# Tuning a minibinder against an Oryzihumus lincosamide nucleotidyltransferase

Target, lincosamide nucleotidyltransferase A/C/D/E: MPTTAADVVEVLHLLTCVGASPRLSGGWGVDALHGQQTREHRDVDVAVDAGRLDACVEVLQRNGFVVTTDWLPVRVELSDHVAGRHVDLHPLHFAPDGRAWQAGLDDIRFDYPADAWCEGSVGGTGVRCLSARMQRELHAGYELRDVDRHDLRLLEDTPVRRGQAP

Starting binder, 69 residues: SEEEKFMEKARRILAVLKKMEKNGYEADLLYGSLFMMKSLEELNQFLDYLKEEAKDDPEIQELIEEAKQ

In silico complex, binder last:
Amino acid sequence: MPTTAADVVEVLHLLTCVGASPRLSGGWGVDALHGQQTREHRDVDVAVDAGRLDACVEVLQRNGFVVTTDWLPVRVELSDHVAGRHVDLHPLHFAPDGRAWQAGLDDIRFDYPADAWCEGSVGGTGVRCLSARMQRELHAGYELRDVDRHDLRLLEDTPVRRGQAP
Amino acid sequence: SEEEKFMEKARRILAVLKKMEKNGYEADLLYGSLFMMKSLEELNQFLDYLKEEAKDDPEIQELIEEAKQ
């Protein structure tokens, strides 16, 4: 079953309540930039403050989710099989100036510039999400599935938001 | 398990990227892309891209073939 816009809003609310400063990425992040849901999404990808990760997992577990994949430090996946919704948490380490980095395998890390994030919307609710430029850059460099081509086409058409590069 | 297969292949791809970086390829976004992938299908598509990107580097080609297995 797909993870719905209502599920996304609820998950973001729970993560905000535990101080995790959540930000959408992945497919729901693309739709958030567009301001409308354009396709079904199995899961929602959410970047969270790594210092709050345990609290994120705990609040989701209290709300029907269980950990289904543990690929830390890269990500942890949680599923609510009764409601048919899925969350992928991506722990990021934020600096005061807005830059962030993601811990990878073997002490490799990936850096996010301060302008990697912008404002979008899901179901009429304002959200923070990955910028169109960052989405395109992270899709660069591999053969595309149909959903990737769909998302990249939307990123070319996404309206410019204040403080956001096209 | 599918999870174990994913993690093993992702680690092999990481070795490919480290070698590409040593040989002078731009790797930062490639690491970022790898860390966002969630399926064996995505990993296999990434390997096809890397095969073309490093087509003139036989040592990298050998690592790519190992990662495809």
């Amino acid at each position: 079953m797909p993870t719905t816009a209502a599920d996304v809003v609820e998950v973001l609310h729970l993560l905000t309540c535990v101080g995790a400063s959540p930000r959408l990425s992945g497919g729901w992040g693309v739709d958030a930039l567009h301001g409308q849901q354009t396709r079904e999404h199995r899961d929602v990808d959410v970047a969270v403050d790594a210092g709050r990760l345990d609290a994120c997992v705990e609040v989701l577990q209290r709300n029907g989710f269980v950990v289904t994949t543990d690929w830390l430090p890269v990500r942890v996946e949680l599923s609510d099989h009764v409601a048919g919704r899925h969350v992928d948490l991506h722990p990021l380490h934020f600096a005061p100036d807005g830059r962030a980095w993601q811990a990878g395998l073997d002490d490799i890390r990936f850096d996010y510039p301060a302008d990697a994030w912008c404002e979008g919307s899901v179901g009429g609710t304002g959200v923070r999400c990955l910028s169109a430029r960052m989405q395109r850059e992270l899709h660069a460099g591999y053969e595309l599935r149909d959903v990737d081509r769909h998302d990249l086409r939307l990123l070319e058409d996404t309206p410019v938001r204040r403080g956001q590069a096209p | 398990s599918e999870e174990e297969k994913f993690m093993e292949k992702a680690r092999r791809i990481l070795a490919v990227l480290k070698k590409m970086e040593k040989n002078g390829y731009e790797a930062d976004l490639l690491y970022g892309s790898l860390f966002m992938m969630k399926s064996l299908e995505e990993l296999n598509q990434f390997l096809d891209y890397l095969k073309e990107e490093a087509k003139d580097d036989p040592e990298i080609q050998e690592l790519i073939e190992e990662a495809k297995q």

The binder's first helix lay against target Trp71 and the Leu105–Ile108 loop. Its second helix covered target Val74, Phe110 and Leu138, the following loop reached a cluster of aspartates, and the third helix ran beside target Gly141–Arg145.

All structures, gains, losses and ties described here were computed, not measured. Each trial was compared with the template, meaning the best design up to that point.

## The Phe110 surface, the acidic cluster and their flanks

Trial 1 combined Phe6Leu and Asp28Tyr. Binder Phe6, in helix 1, had rested on target Trp71, while Asp28, in helix 2, grazed target Phe110. Here the pair lowered predicted binding and was dropped. Tyr28 met Phe110 and hydrogen-bonded to the target's Asp111 backbone, but Leu6 left Trp71. Losing that aromatic contact may have outweighed the additions.

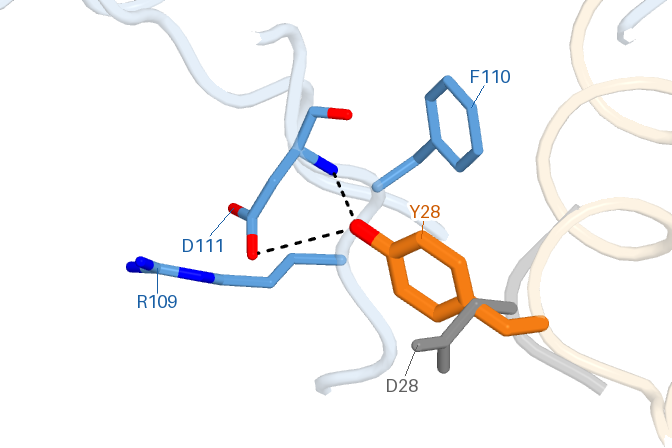
Asp28Tyr near target Arg109, Phe110 and Asp111, with the old side chain gray, the new one orange and target residues blue. These views use one predicted model apiece and draw its polar contacts as dashes; some don't hold up in repeat predictions, and the text doesn't count them.

Trial 2, Lys38Pro, replaced the loop lysine that formed salt bridges with target Asp43, Asp45 and Asp88. The prediction flagged it as probably looser than the template. Proline only brushed target Arg75, and leaving the acidic cluster without its positive partner was the likely cost.

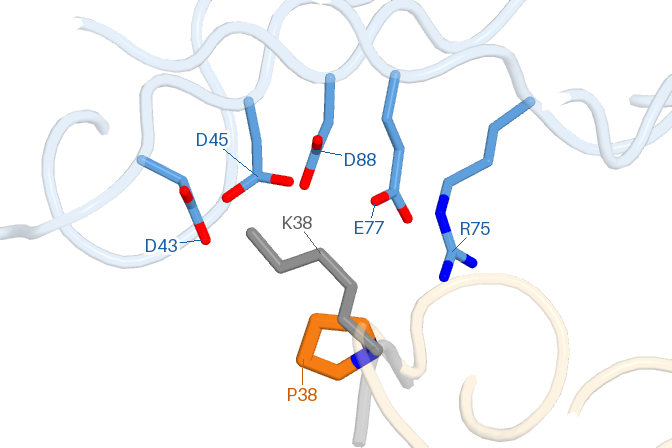
Lys38Pro beside target Asp43, Asp45, Arg75 and Asp88.

Trial 3 made Tyr49Phe in helix 3, where the tyrosine lay against target Gly141 and Tyr142. The predicted outcome was a wash, so the template stood. Phenylalanine kept both contacts, suggesting that the hydroxyl added little.

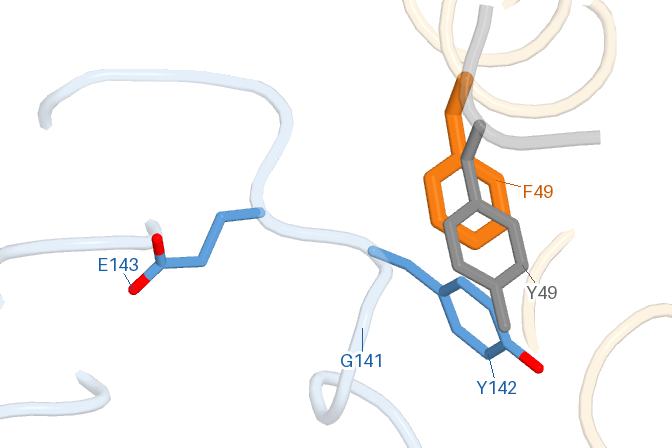
Tyr49Phe with target Gly141, Tyr142 and Glu143.

Trial 4, Asp28Glu, lengthened the acid at the edge of target Phe110. It left modelled binding about unchanged and was not kept. Glutamate reached the ring better but approached target Asp111, so charge repulsion may have cancelled the extra packing.

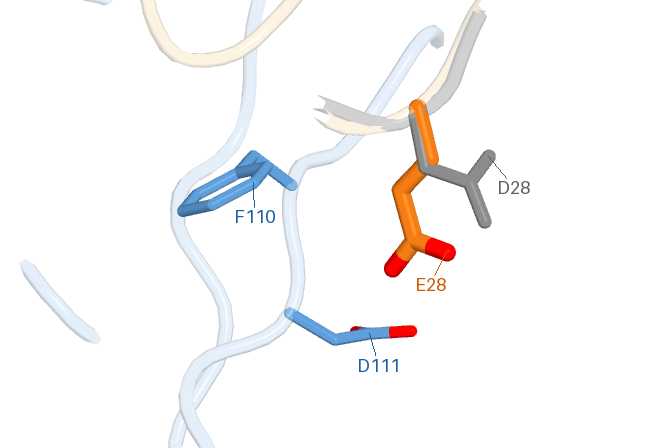
Asp28Glu next to target Phe110 and Asp111.

Trial 5 paired Ala10Val with Phe35Asn. Binder Ala10 had touched target Trp71, and Phe35 sat among target Val74, Gly104, Ile108 and Phe110. The computed hold was neither tighter nor looser, and neither substitution stayed. Val10 lost Trp71, while Asn35 kept Val74 and hydrogen-bonded to target Gln102 and, through its backbone, Arg75. Those bonds perhaps compensated for the missing ring.

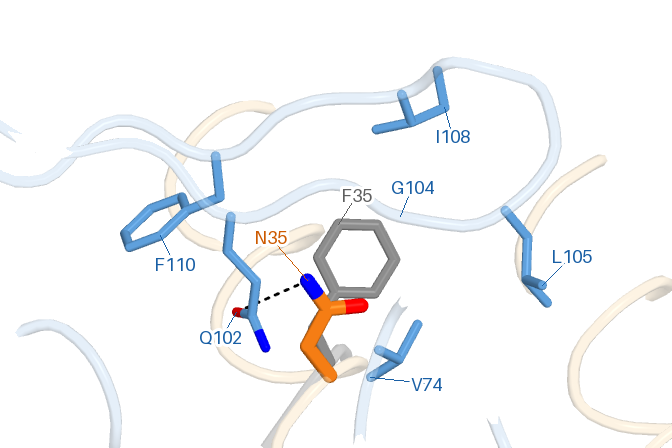
Phe35Asn among target Val74, Gln102, Gly104, Ile108 and Phe110.

Trial 6 introduced Phe6Gln, facing target Trp71, and Leu29His, where leucine had contacted target Phe110 and Glu137. Here predicted binding held steady, and the template remained. Gln6 still lay on Trp71, but His29 only skimmed its neighbours. New contacts from binder Leu30 and Ser33 to target Ala140 may have offset that.

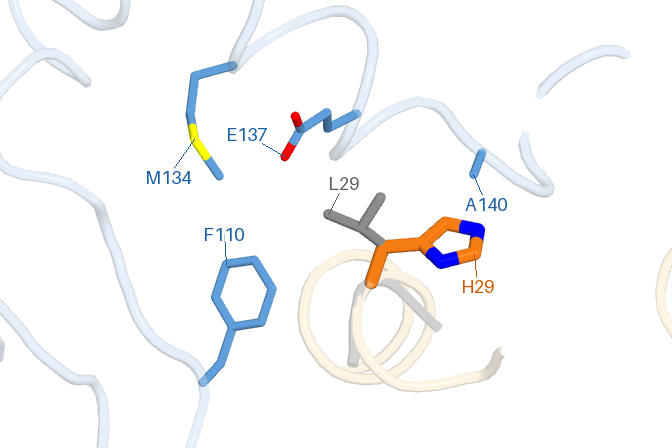
Leu29His near target Phe110, Glu137 and Ala140.

## Helix 2 and the surrounding charges

Trial 7 was Ser33Ile, removing a serine that hydrogen-bonded to the backbone of target Leu138. It was predicted to be tighter and became the template. Ile33 nestled against target Leu138 and Tyr142, and binder Phe35 gained contact with target Gln102 and a backbone bond to Arg75. Covering this nonpolar patch was apparently worth more than the serine's bond.

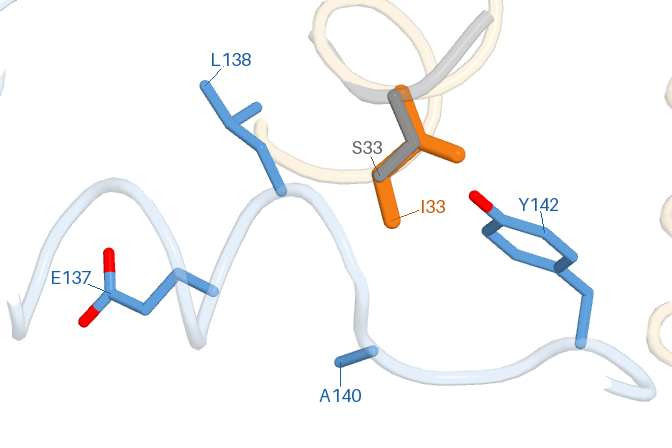
Ser33Ile with target Glu137, Leu138, Ala140 and Tyr142.

Trial 8 combined Phe35Ile and Glu41Tyr. The phenylalanine had contacted target Val74, Gln102, Gly104 and Ile108, whereas binder Glu41, in helix 3, now had no steady partner. Against the template, the predicted outcome was a large loss. Tyr41 reached target Arg145, but Ile35 missed Ile108 and binder Met36 lost target His90. A short, branched residue may have fitted position 35 poorly, although the substitutions were not separated.

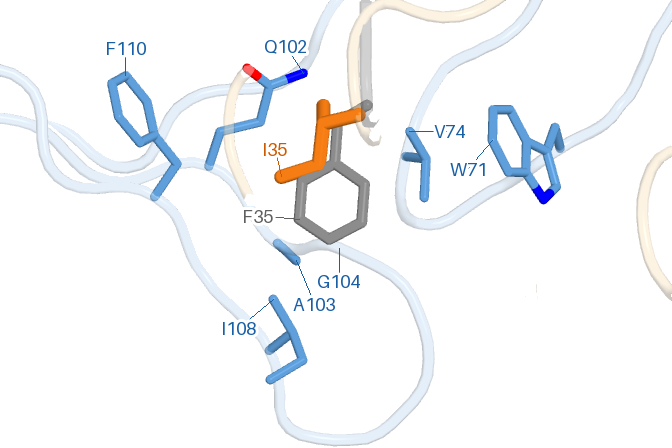
Phe35Ile among target Val74, Gln102, Gly104 and Ile108.

Trial 9 made Phe6Glu, at the contact with target Trp71, and Glu41Arg, at the same unengaged helix 3 position. The pair greatly weakened modelled binding. Glu6 scarcely reached Trp71, Arg41 sat close to target Arg145, and binder Glu42 lost its salt bridge to that arginine. Both lost packing and charge repulsion were plausible causes.

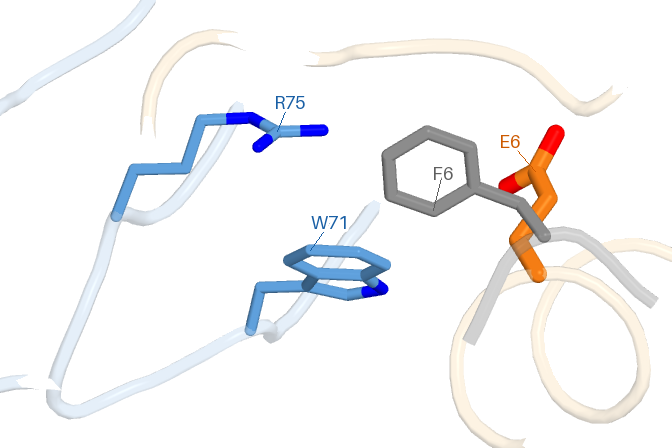
Phe6Glu beside target Trp71 and Arg75.

Trial 10, Gly32Tyr, put a ring where glycine had only just reached target Phe110 and Leu138. The predicted hold was no tighter or looser, so glycine stayed. Tyr32 settled against both residues, but binder Leu14 and Lys18 lost target Ile108, possibly trading one patch for another.

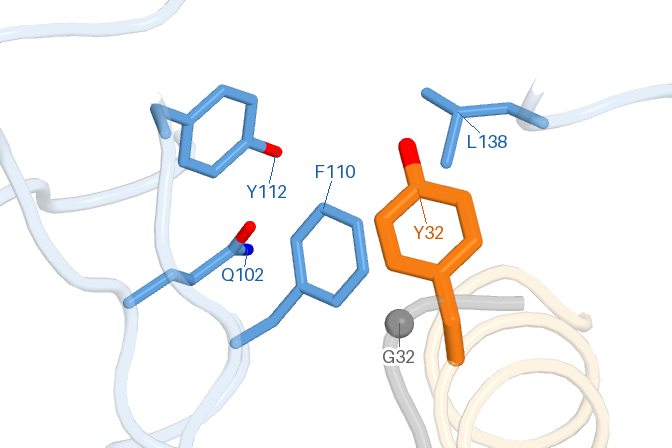
Gly32Tyr with target Gln102, Phe110, Tyr112 and Leu138.

Trial 11 joined Ala10Val, against target Trp71, with Ile33Tyr, against target Leu138 and Tyr142. Here predicted binding fell sharply. Those contacts survived, and Tyr33 added a bond to the target's Glu137 backbone, but binder Met36 lost target His90 and binder Arg11 lost its salt bridge to target Asp106. The bulky ring may have shifted the binder, though a contribution from valine could not be excluded.

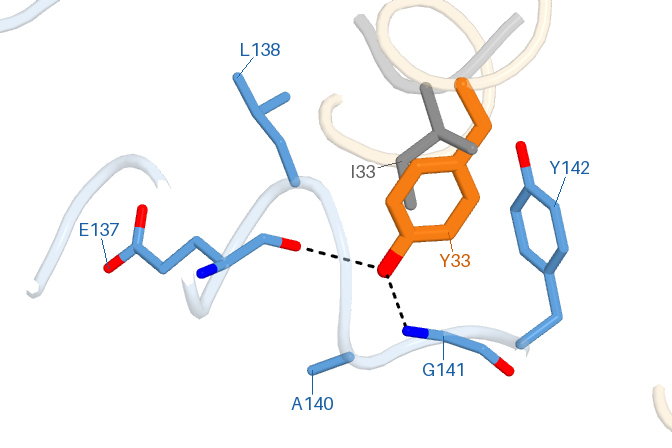
Ile33Tyr beside target Glu137, Leu138 and Tyr142.

Trial 12 made Lys18Asn and Lys38Gln. Binder Lys18 had bridged to target Asp106 and touched Ile108, while Lys38 engaged the acidic cluster. The pair was flagged as probably much looser in the prediction. Asn18 kept only a glancing contact with Ile108, and Gln38 hydrogen-bonded to target Asp45 and Asp88. Neutral amides seemed poor replacements for positive charges facing these acids.

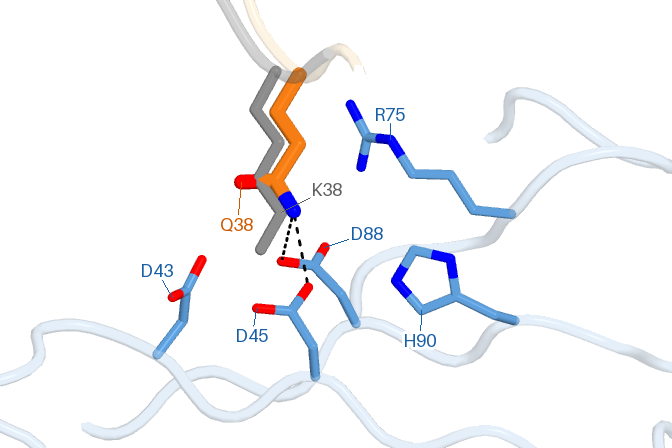
Lys38Gln with target Asp43, Asp45, Arg75 and Asp88.

## The Val74–Phe110 pocket and helix 3

Trial 13 combined Leu29Ile and Phe35Tyr. The leucine had touched target Phe110 and Glu137, and the phenylalanine occupied the pocket between target Val74 and Ile108. The predicted outcome was a gain, and both substitutions entered the template. Ile29 added target Leu138, while Tyr35 hydrogen-bonded to the backbones of target Leu105 and Ile108. Its hydroxyl probably anchored that loop while the ring still filled the pocket, though either substitution could have helped.

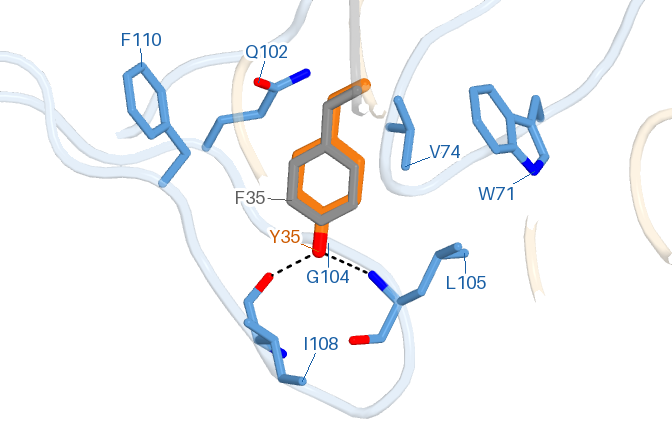
Phe35Tyr among target Val74, Gln102, Leu105, Ile108 and Phe110.

Trial 14, Phe46Leu, changed a helix 3 residue that had lacked steady target contact since Ser33Ile. It left computed binding essentially unchanged and was set aside. Leucine found no partner either, which likely explained the tie.

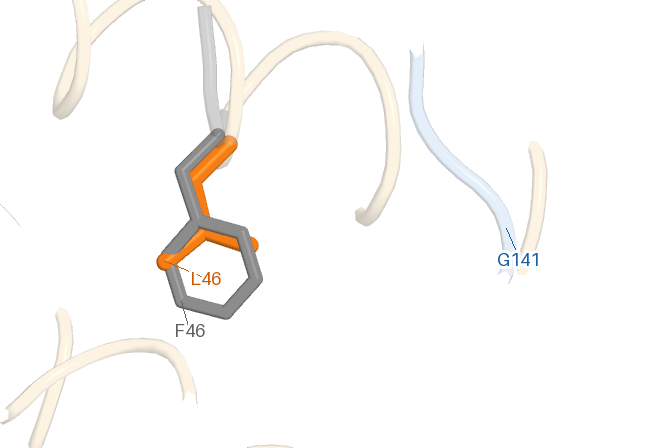
Phe46Leu near target Gly141.

Trial 15 removed two hydroxyls with Tyr35Phe and Tyr49Phe. Binder Tyr35 had bonded to the target loop, and Tyr49 rested on target Gly141. The modelled hold was looser, so both tyrosines stayed. The rings remained in contact, but the bonds to target Leu105 and Ile108 disappeared. Since Tyr49Phe alone had been neutral on an earlier template, the hydroxyl at 35 was the likelier cause.

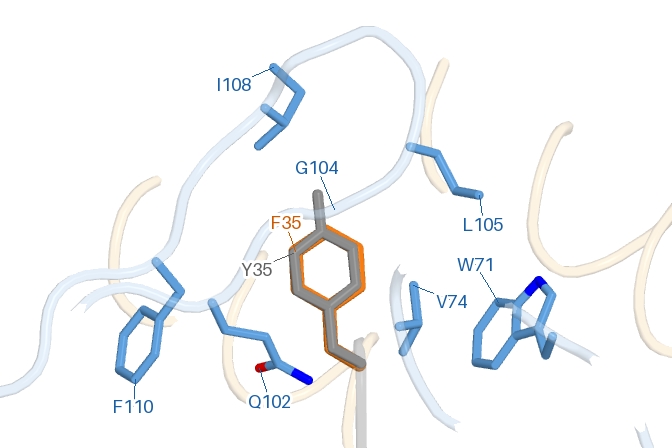
Tyr35Phe with target Val74, Leu105, Ile108 and Phe110.

## Helix 1 and the start of helix 2

Trial 16 paired Glu3Met with Asp28Glu. Binder Glu3 had grazed target Thr68 and Thr69, and Asp28 still brushed target Phe110. Here predicted binding stayed level, and neither was adopted. Met3 leaned on Thr69, while Glu28 again neared the negative charge of target Asp111. The effects may have been small or opposed.

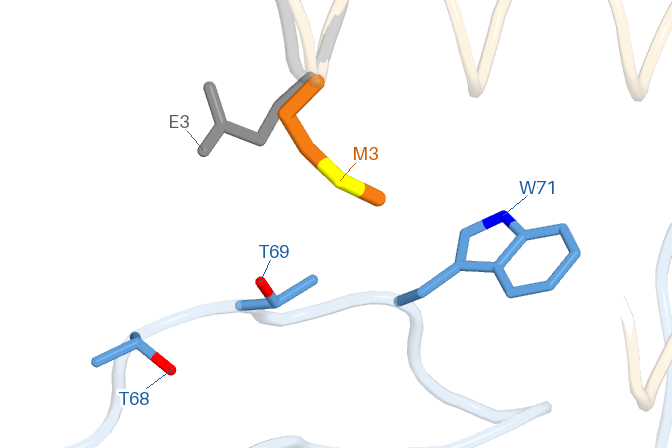
Glu3Met beside target Thr68, Thr69 and Trp71.

Trial 17 was Ala27Val, at a helix 2 position without lasting target contact. Its predicted binding was probably indistinguishable from the template's, so alanine remained. Valine also stayed clear of the target, presumably leaving it nothing to contribute.

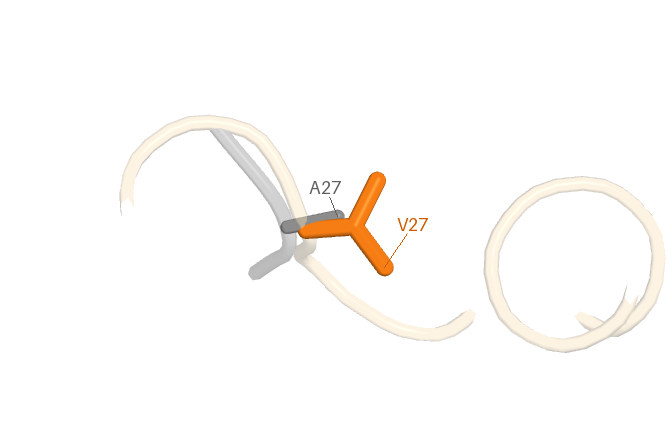
Ala27Val, with no target residue close enough to be drawn.

Trial 18, Met7Gln, replaced a methionine lying on target Trp71. The computed outcome was a wash, and methionine was retained. Glutamine preserved that contact and bonded to the target's Asp70 backbone. Such a bond may merely have replaced bonds to water.

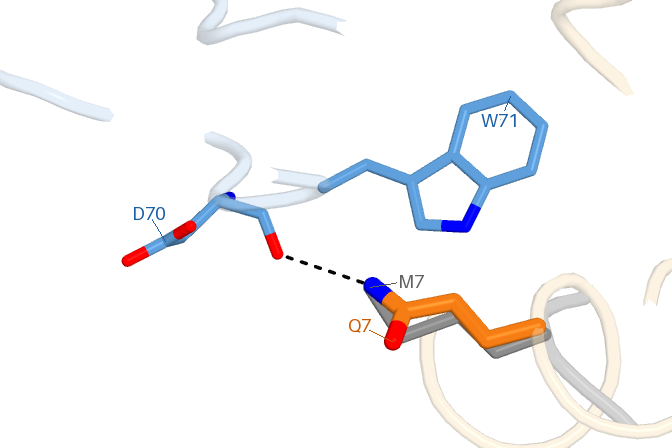
Met7Gln next to target Asp70 and Trp71.

Trial 19 combined Arg11Gln and Asp28Asn. The arginine had formed a salt bridge with target Asp106, and the aspartate lightly touched target Phe110. The pair strengthened predicted binding and was kept. Gln11 only skimmed target Leu105 and Asp106, while Asn28 fitted against target Phe110 and Asp111 and bonded to the latter's backbone. Removing a negative charge near Asp111 was a plausible benefit, but neither substitution was tested alone.

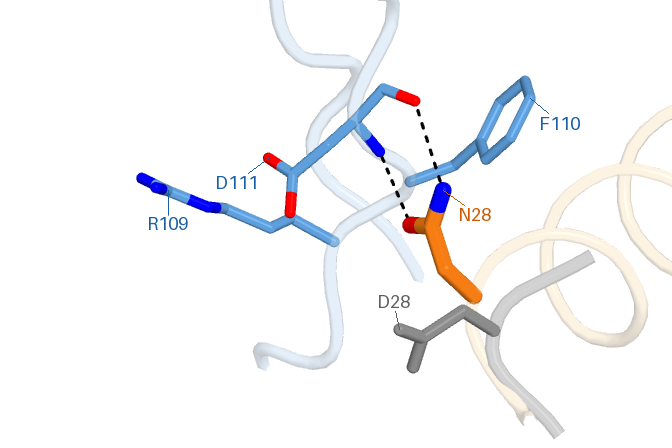
Asp28Asn with target Arg109, Phe110 and Asp111.

## The whole interface

The best design came from trial 19 and carried Arg11Gln, Asp28Asn, Leu29Ile, Ser33Ile and Phe35Tyr. It was predicted to bind far better than the start, with a confidently modelled interface.

Final binder: SEEEKFMEKAQRILAVLKKMEKNGYEANILYGILYMMKSLEELNQFLDYLKEEAKDDPEIQELIEEAKQ

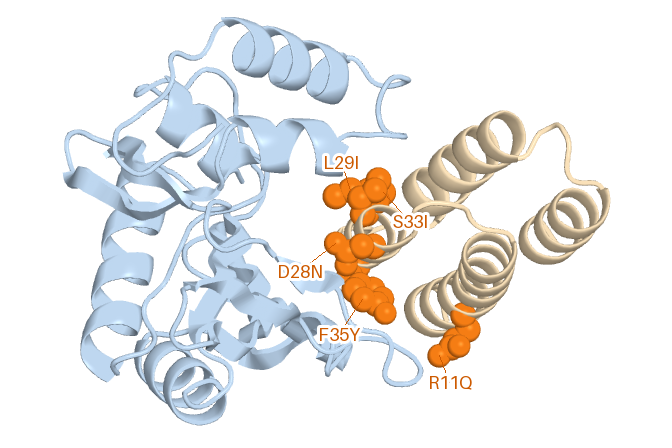
The final complex, with the target pale blue, the binder pale orange and side chains that differ from the start as orange spheres.

The predictions favored an interface centred on binder helix 2. Isoleucine at 33, against target Leu138, was the only gain shown by a lone substitution. Tyrosine at 35 offered both a ring for the pocket and a hydroxyl for the target's Leu105–Ile108 backbone. Isoleucine at 29 and neutral asparagine at 28 appeared to suit the surface around target Phe110, although each arrived with a partner.

Around that core, the predictions favored lysine at binder 38 facing the acidic cluster. The best design also retained Lys18 opposite target Asp106, Glu42 opposite target Arg145, Met36 on target His90, and uncharged residues at 6, 7 and 10 covering target Trp71. Binder positions 27, 46 and 49 tolerated conservative changes.

The substitutions to avoid, on these predictions, began with proline in place of Lys38. Paired trials also cautioned against neutralizing both interface lysines, leucine or glutamate at 6, tyrosine at 33, isoleucine at 35, and arginine or tyrosine at 41. An added hydrogen bond was no guarantee of a predicted gain, especially when packing or charge pairing was lost elsewhere.